Side-chain substitutions in a minibinder against a heavy-metal-associated domain

The target is a heavy-metal-associated domain-containing protein from Halobacteria.

Target sequence: MAEASAEFTVRGVESADEAARIEAELAEVDGVMGSTVDPDGGAAEVHFDVDLLAEERIRATVRELGYEVE

Starting binder sequence: SLEELRRAIVEEIVRKLEEARRVKERKEAAEAAGGPEGAAEAARLAEEIRELKKEIKRLFKALNATEQAMGTGDYALKRSLLRQLQSN

All structures and binding outcomes described here are computed predictions, not measurements.

1. The first trial changes binder glutamine 68 to valine. The glutamine, in the binder's second helix, rests against Ala20, Arg21 and Ala24 of a target helix. Predicted affinity rises, and the variant becomes the template, the running best on which substitutions are made. Val68 keeps the Ala20 and Arg21 contacts while binder Asn64 takes up Ala24; a compact apolar group plausibly suits this alanine-rich surface.

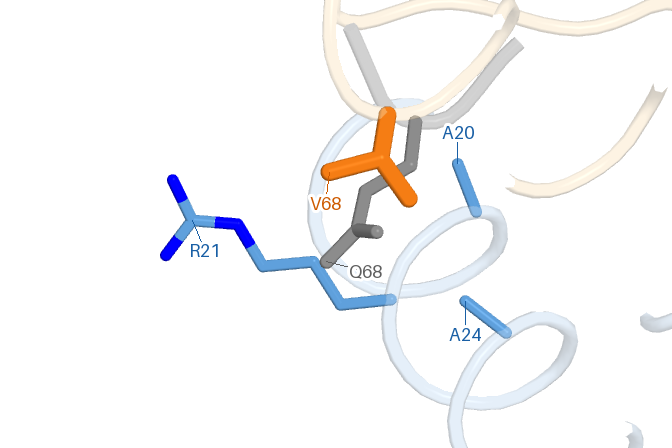
Glutamine 68 to valine beside target Ala20, Arg21 and Ala24, with the old side chain gray, the new orange and target residues blue. These views use one predicted model apiece and draw its polar contacts as dashes; the text goes by what most predictions agree on, which may be fewer bonds.

2. Binder Arg79, in the third helix, forms a salt bridge with Glu45 on a target strand. Changing arginine 79 to phenylalanine ranks far worse. No reliable bound arrangement emerges, so the loss of the charge pair is only a likely cause.

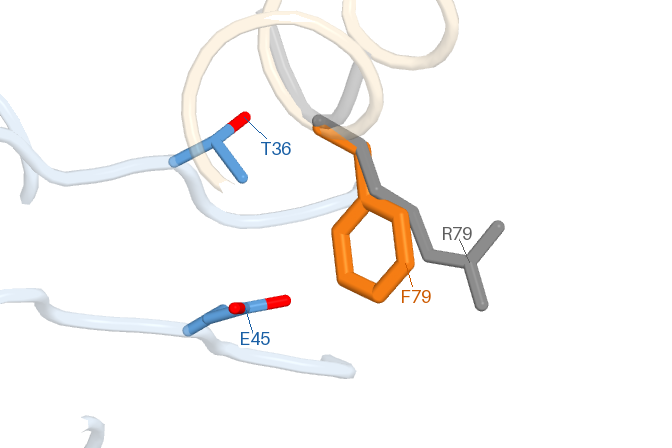
Arginine 79 to phenylalanine, with target Thr36 and Glu45.

3. Substituting binder glutamate 67 to asparagine removes a negative charge near target Glu23. Predicted affinity falls sharply. Asn67 only grazes target Ala20, and the contacts do not explain why relieving an apparent repulsion costs so much.

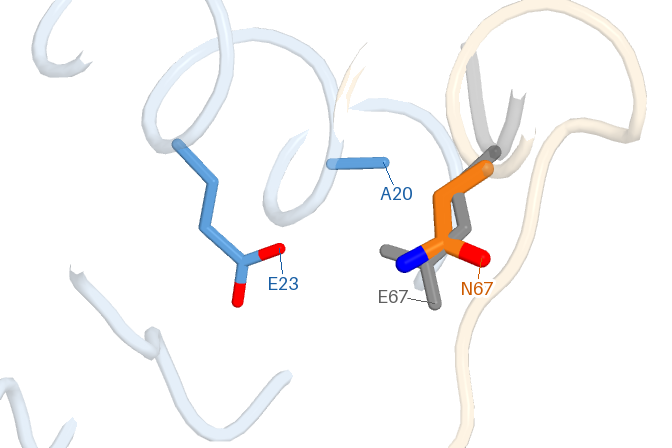
Glutamate 67 to asparagine, with target Ala20 and Glu23.

4. Binder Arg83 also pairs with target Glu45. With arginine 83 changed to glutamine, the design ranks worse. The shorter, neutral side chain scarcely reaches Glu45, suggesting that this salt bridge contributes.

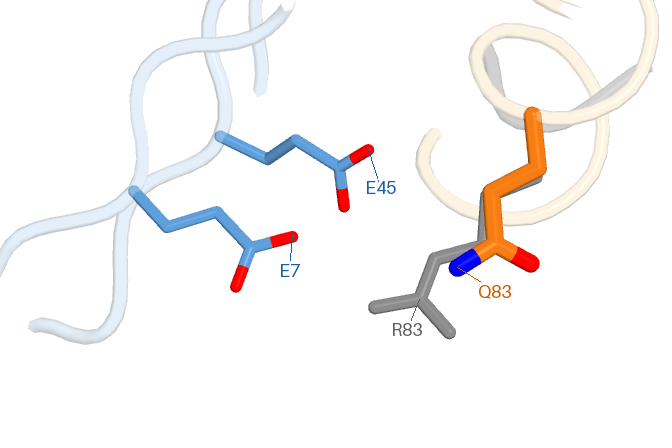
Arginine 83 to glutamine, with target Glu7 and Glu45.

5. This trial combines binder lysine 57 to asparagine with glutamine 86 to histidine. Lys57 lies against target Met33, while Gln86 hydrogen-bonds to target Ser5 and contacts His47. Predicted affinity falls. Asn57 largely leaves Met33, and His86 trades the Ser5 bond for bonds to target Glu3 and the Met33 backbone. The bridge from binder Lys61 to target Glu28 also disappears. These losses may outweigh the gains, but neither substitution can be singled out.

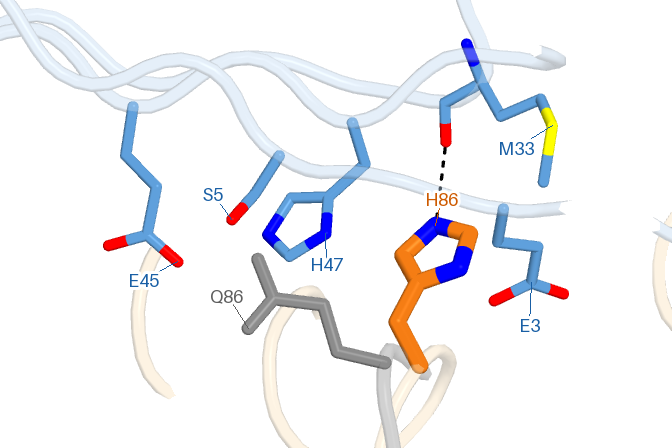
Glutamine 86 to histidine, with target Glu3, Ser5, Met33, Glu45 and His47.

6. Binder Asn64 sits against target Glu23 and Ala24. Changing asparagine 64 to methionine lowers predicted affinity greatly. The complex cannot be modelled with confidence; perhaps the longer, apolar side chain does not fit here.

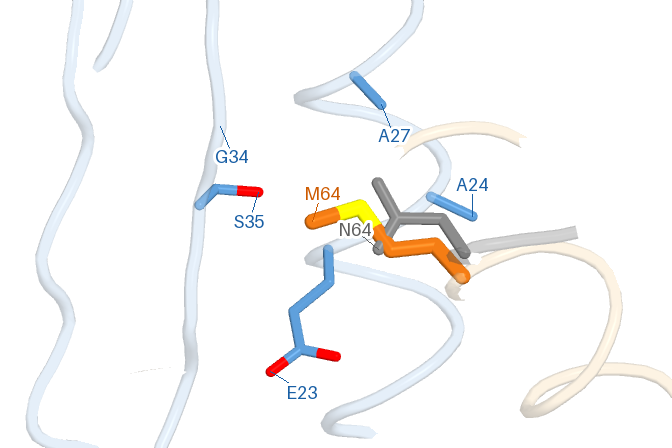
Asparagine 64 to methionine, with target Glu23, Ala24, Ala27, Gly34 and Ser35.

7. The substitution of binder lysine 61 to tyrosine replaces the salt-bridge partner of target Glu28. The variant ranks far worse. Tyr61 lies against target Ala27 and Glu28, but this packing apparently cannot make up for the charge pair.

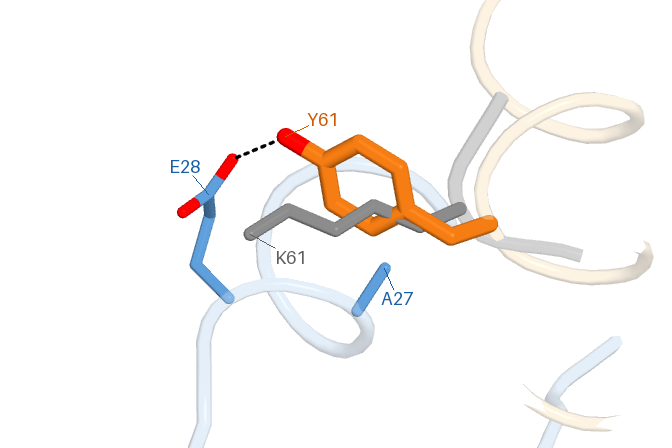
Lysine 61 to tyrosine, with target Ala27 and Glu28.

8. Two binder substitutions come together: lysine 57 to glutamate, beside target Met33, and arginine 79 to valine, opposite target Glu45. Predicted affinity falls steeply. Glu57 retains Met33 and Val79 meets target Thr36, but the bridges from binder positions 79 and 61 are gone. Removing positive charge against an acidic target is a plausible cause, although the two effects are not separated.

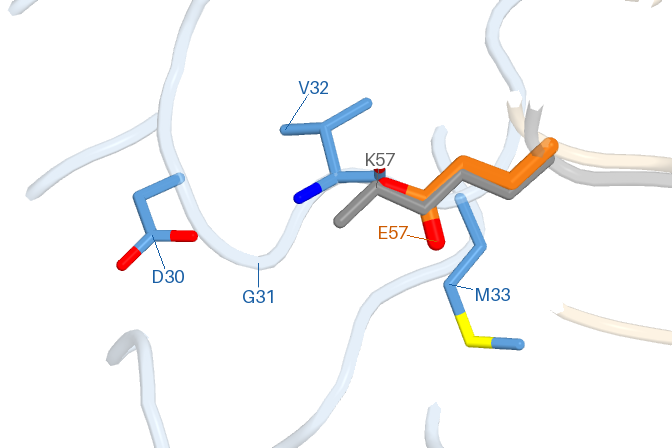
Lysine 57 to glutamate, with target Asp30, Gly31, Val32 and Met33.

9. Binder lysine 57 to glycine is paired with valine 68 to arginine. Lys57 contacts target Met33, and Val68 contacts target Ala20 and Arg21. The pair ranks better and becomes the template. Gly57 hardly meets Met33, whereas Arg68 lies along target Arg21 and Ala24 and forms a salt bridge with Glu25. That bridge may outweigh the repulsion from Arg21, though the glycine could also contribute.

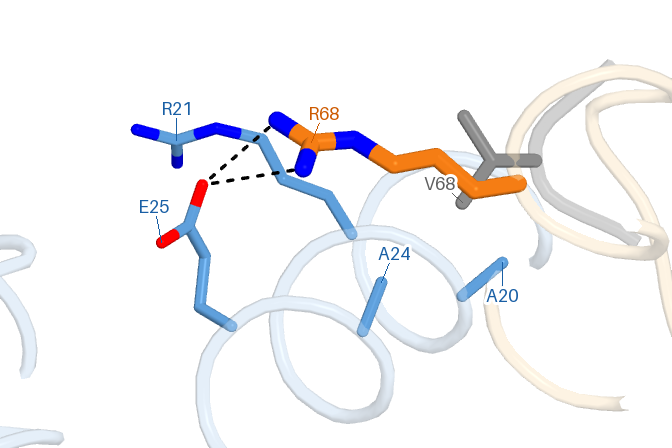
Valine 68 to arginine, with target Ala20, Arg21, Ala24 and Glu25.

10. Binder Ile49, in the second helix, makes no persistent target contact. Changing isoleucine 49 to valine leaves predicted affinity essentially unchanged, and the template is retained. Val49 likewise has no lasting partner, consistent with a conservative change outside the interface.

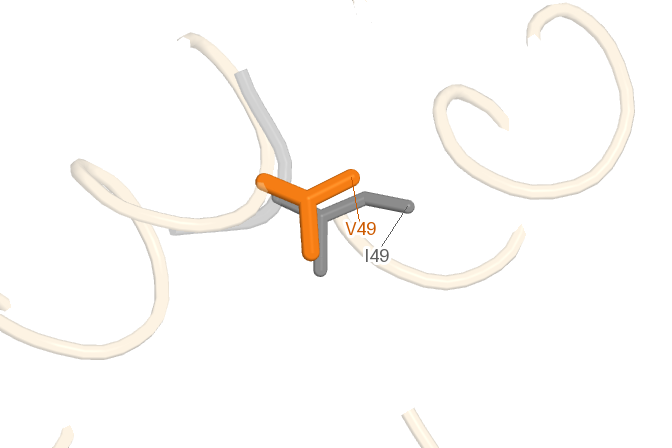
Isoleucine 49 to valine, with no target residue near enough to show.

11. In the binder's third helix, lysine 78 to arginine accompanies leucine 82 to valine. Lys78 bridges to target Glu23 and touches Thr36; Leu82 covers target Gly34, Glu45 and His47. The design ranks far worse. Arg78 keeps both partners and adds a hydrogen bond to the target's Ser35 backbone, while Val82 contacts Gly34, Ser35 and Thr36. Binder Asn64 loses target Glu23 and Ala27, so the altered side-chain sizes may together unsettle the neighbouring helix.

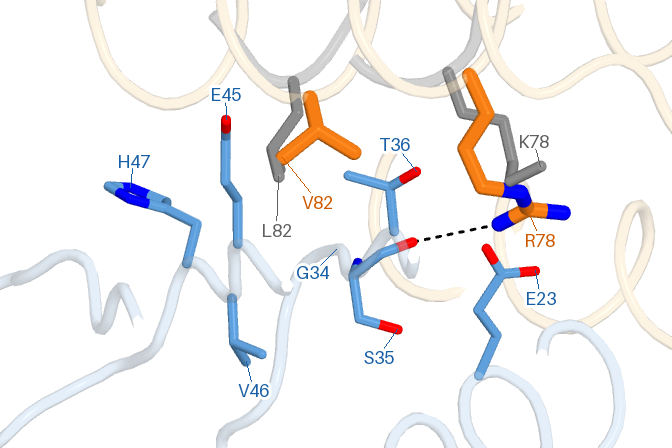
Leucine 82 to valine and lysine 78 to arginine, with target Glu23, Gly34, Ser35, Thr36, Glu45 and His47.

12. This trial changes binder arginine 68 to glutamate and leucine 82 to methionine. Arg68 pairs with target Glu25, and Leu82 rests on target Gly34, Glu45 and His47. A large fall in predicted affinity follows. Met82 adds target Ser35 and Thr36, while Glu68 stays on Arg21 and Ala24 without the Glu25 bridge. Charge reversal is a plausible cause, but it is not tested alone.

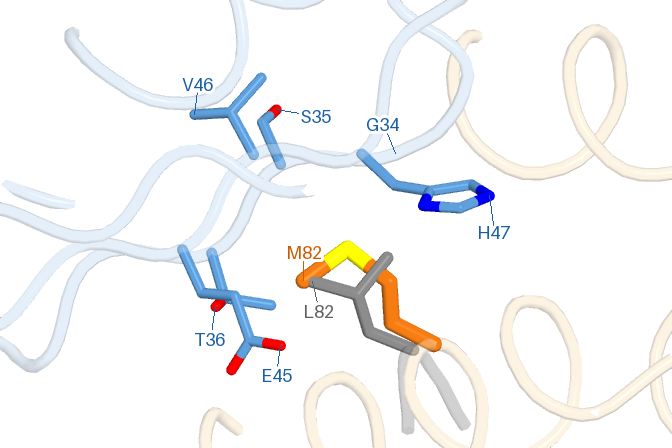
Leucine 82 to methionine, with target Gly34, Ser35, Thr36, Glu45 and His47.

13. Binder lysine 53 to tyrosine and arginine 68 to histidine replace the salt-bridge partners of target Glu3 and Glu25, respectively. The result ranks far worse. Tyr53 spreads over target Met1, Glu3 and Met33, and His68 touches only Ala20. The ring contacts seem a poor exchange for the bridges, whose separate worth is unknown.

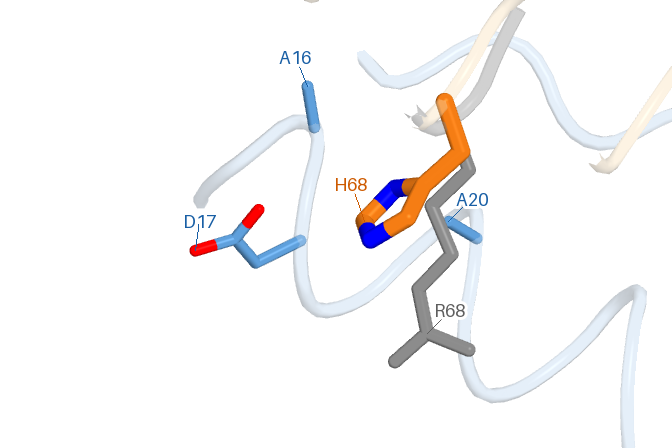
Arginine 68 to histidine, with the old binder laid onto the new pose beside target Ala16, Asp17 and Ala20.

14. Binder Tyr75 lies across target Thr36, Val37, Asp38 and Pro39. On changing tyrosine 75 to proline, predicted affinity falls sharply. Pro75 retains only Asp38. Proline probably costs the broad aromatic contact with this strand and may also distort the third helix.

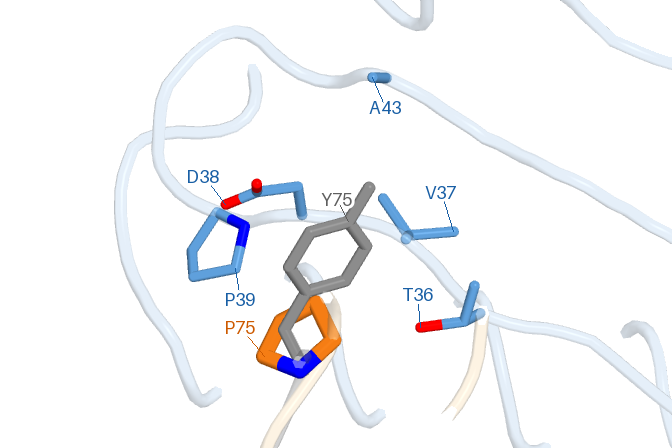
Tyrosine 75 to proline, with target Thr36, Val37, Asp38, Pro39 and Ala43.

15. Binder arginine 50 to phenylalanine is combined with lysine 78 to leucine. Arg50 touches target Met1, while Lys78 engages target Glu23 and Thr36. The variant ranks far worse and yields no dependable bound structure. Removing the positive partner of Glu23 may be responsible, but a role for position 50 cannot be excluded.

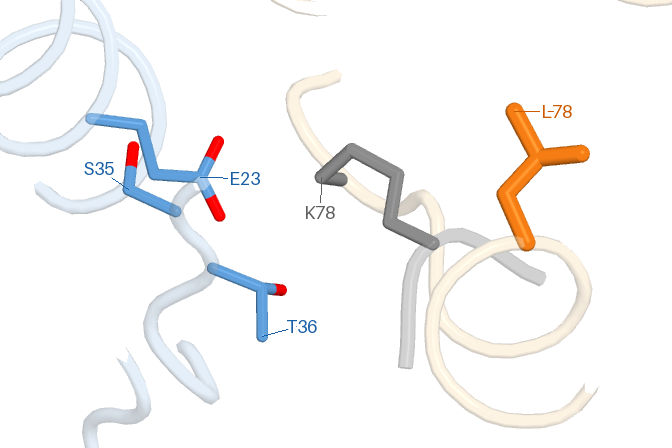
Lysine 78 to leucine, with the variant laid onto the earlier pose beside target Glu23, Ser35 and Thr36.

16. Binder lysine 61 to tyrosine is tried on the current template, where the lysine touches target Ala27 and bridges to Glu28. Predicted affinity again falls greatly. Tyr61 keeps Ala27 and hydrogen-bonds to Glu28, which suggests that a neutral bond cannot stand in for the charge.

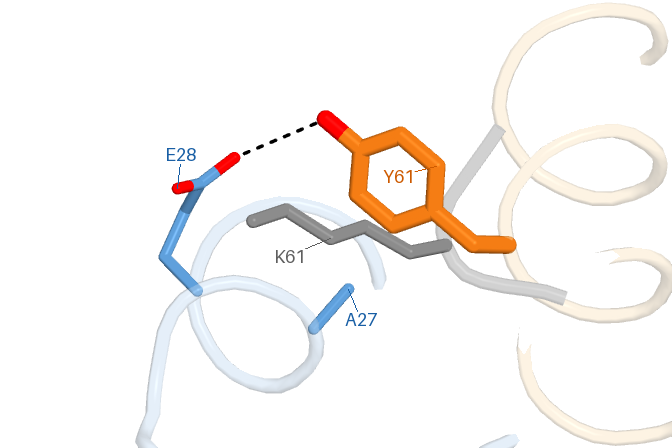
Lysine 61 to tyrosine, with target Ala27 and Glu28.

17. Binder Asn64 now contacts target Glu23, Ala24 and Ala27. Changing asparagine 64 to aspartate ranks better, giving a new template. Asp64 keeps these contacts despite placing its negative charge near Glu23. Unlike methionine, it preserves a short polar shape, but the contacts do not explain its advantage over asparagine.

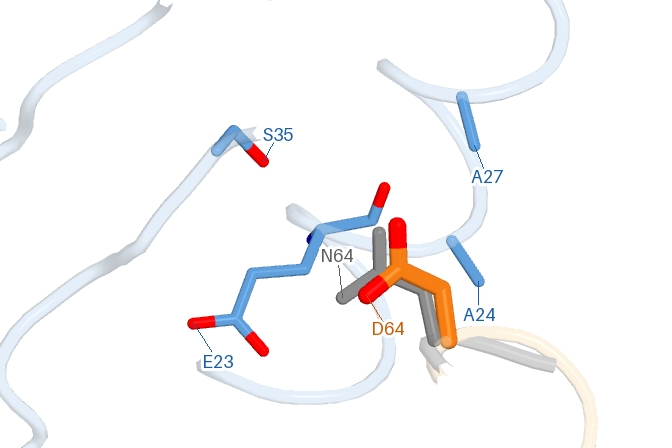
Asparagine 64 to aspartate, with target Glu23, Ala24, Ala27 and Ser35.

18. Binder Gly71, in a loop, only brushes target Ala16 and Asp17. With glycine 71 changed to glutamine, the design ranks about the same, and the template stands. Gln71 rests on Asp17, a peripheral contact that appears to add little.

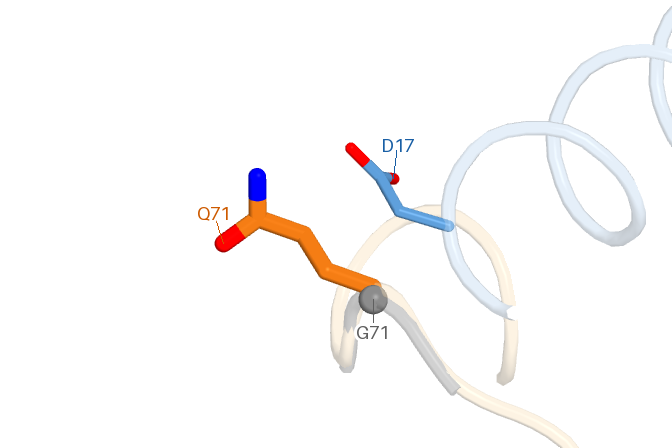
Glycine 71 to glutamine, with target Asp17.

The best design overall is that of trial 17, which carries Gly57, Asp64 and Arg68. It ranks far better than the starting binder, and its interface is predicted with confidence.

Final binder sequence: SLEELRRAIVEEIVRKLEEARRVKERKEAAEAAGGPEGAAEAARLAEEIRELKKEIGRLFKALDATERAMGTGDYALKRSLLRQLQSN

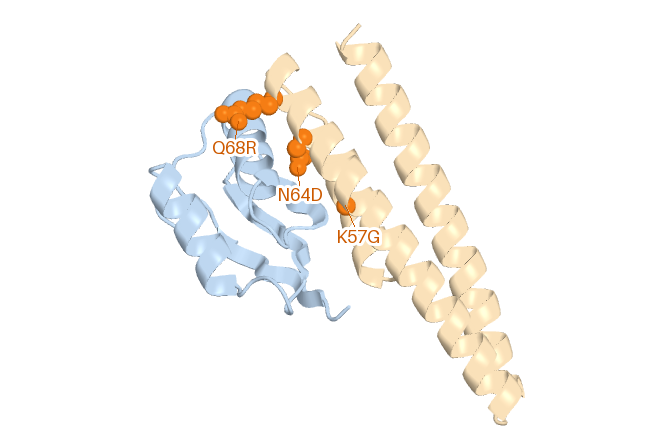
The final complex, with the target pale blue, the binder pale orange and side chains that differ from the start as orange spheres.

The predictions favor a binder that meets this acidic target with well-placed positive side chains. The clearest cases are binder Lys61 opposite target Glu28, and binder Arg79 and Arg83 near target Glu45, since each single replacement lowers predicted affinity, although only Arg83 bridges to Glu45 in the final model. Binder Lys53, Arg68 and Lys78 pair with target Glu3, Glu25 and Glu23, respectively, but the support for these charges comes from combined substitutions.

Along the target's strands, the favored design places a broad aromatic side chain at binder position 75 and leucine at 82. Binder Gln86 hydrogen-bonds to target Ser5, while the untested Phe60 and Leu85 cover target Gly34 and His47. Against the target's helix, the predictions prefer a short polar residue at binder position 64, with aspartate the best of those tried, and glutamate over asparagine at 67. Positions 49 and 71 tolerate the changes made, and glycine is acceptable at 57 alongside Arg68.

The predictions disfavor exchanging salt bridges for aromatic or other neutral contacts, methionine at binder position 64 and proline at 75. They also caution against removing an acidic residue merely because it lies near target Glu23: both Asp64 and Glu67 of the binder rank better there than asparagine.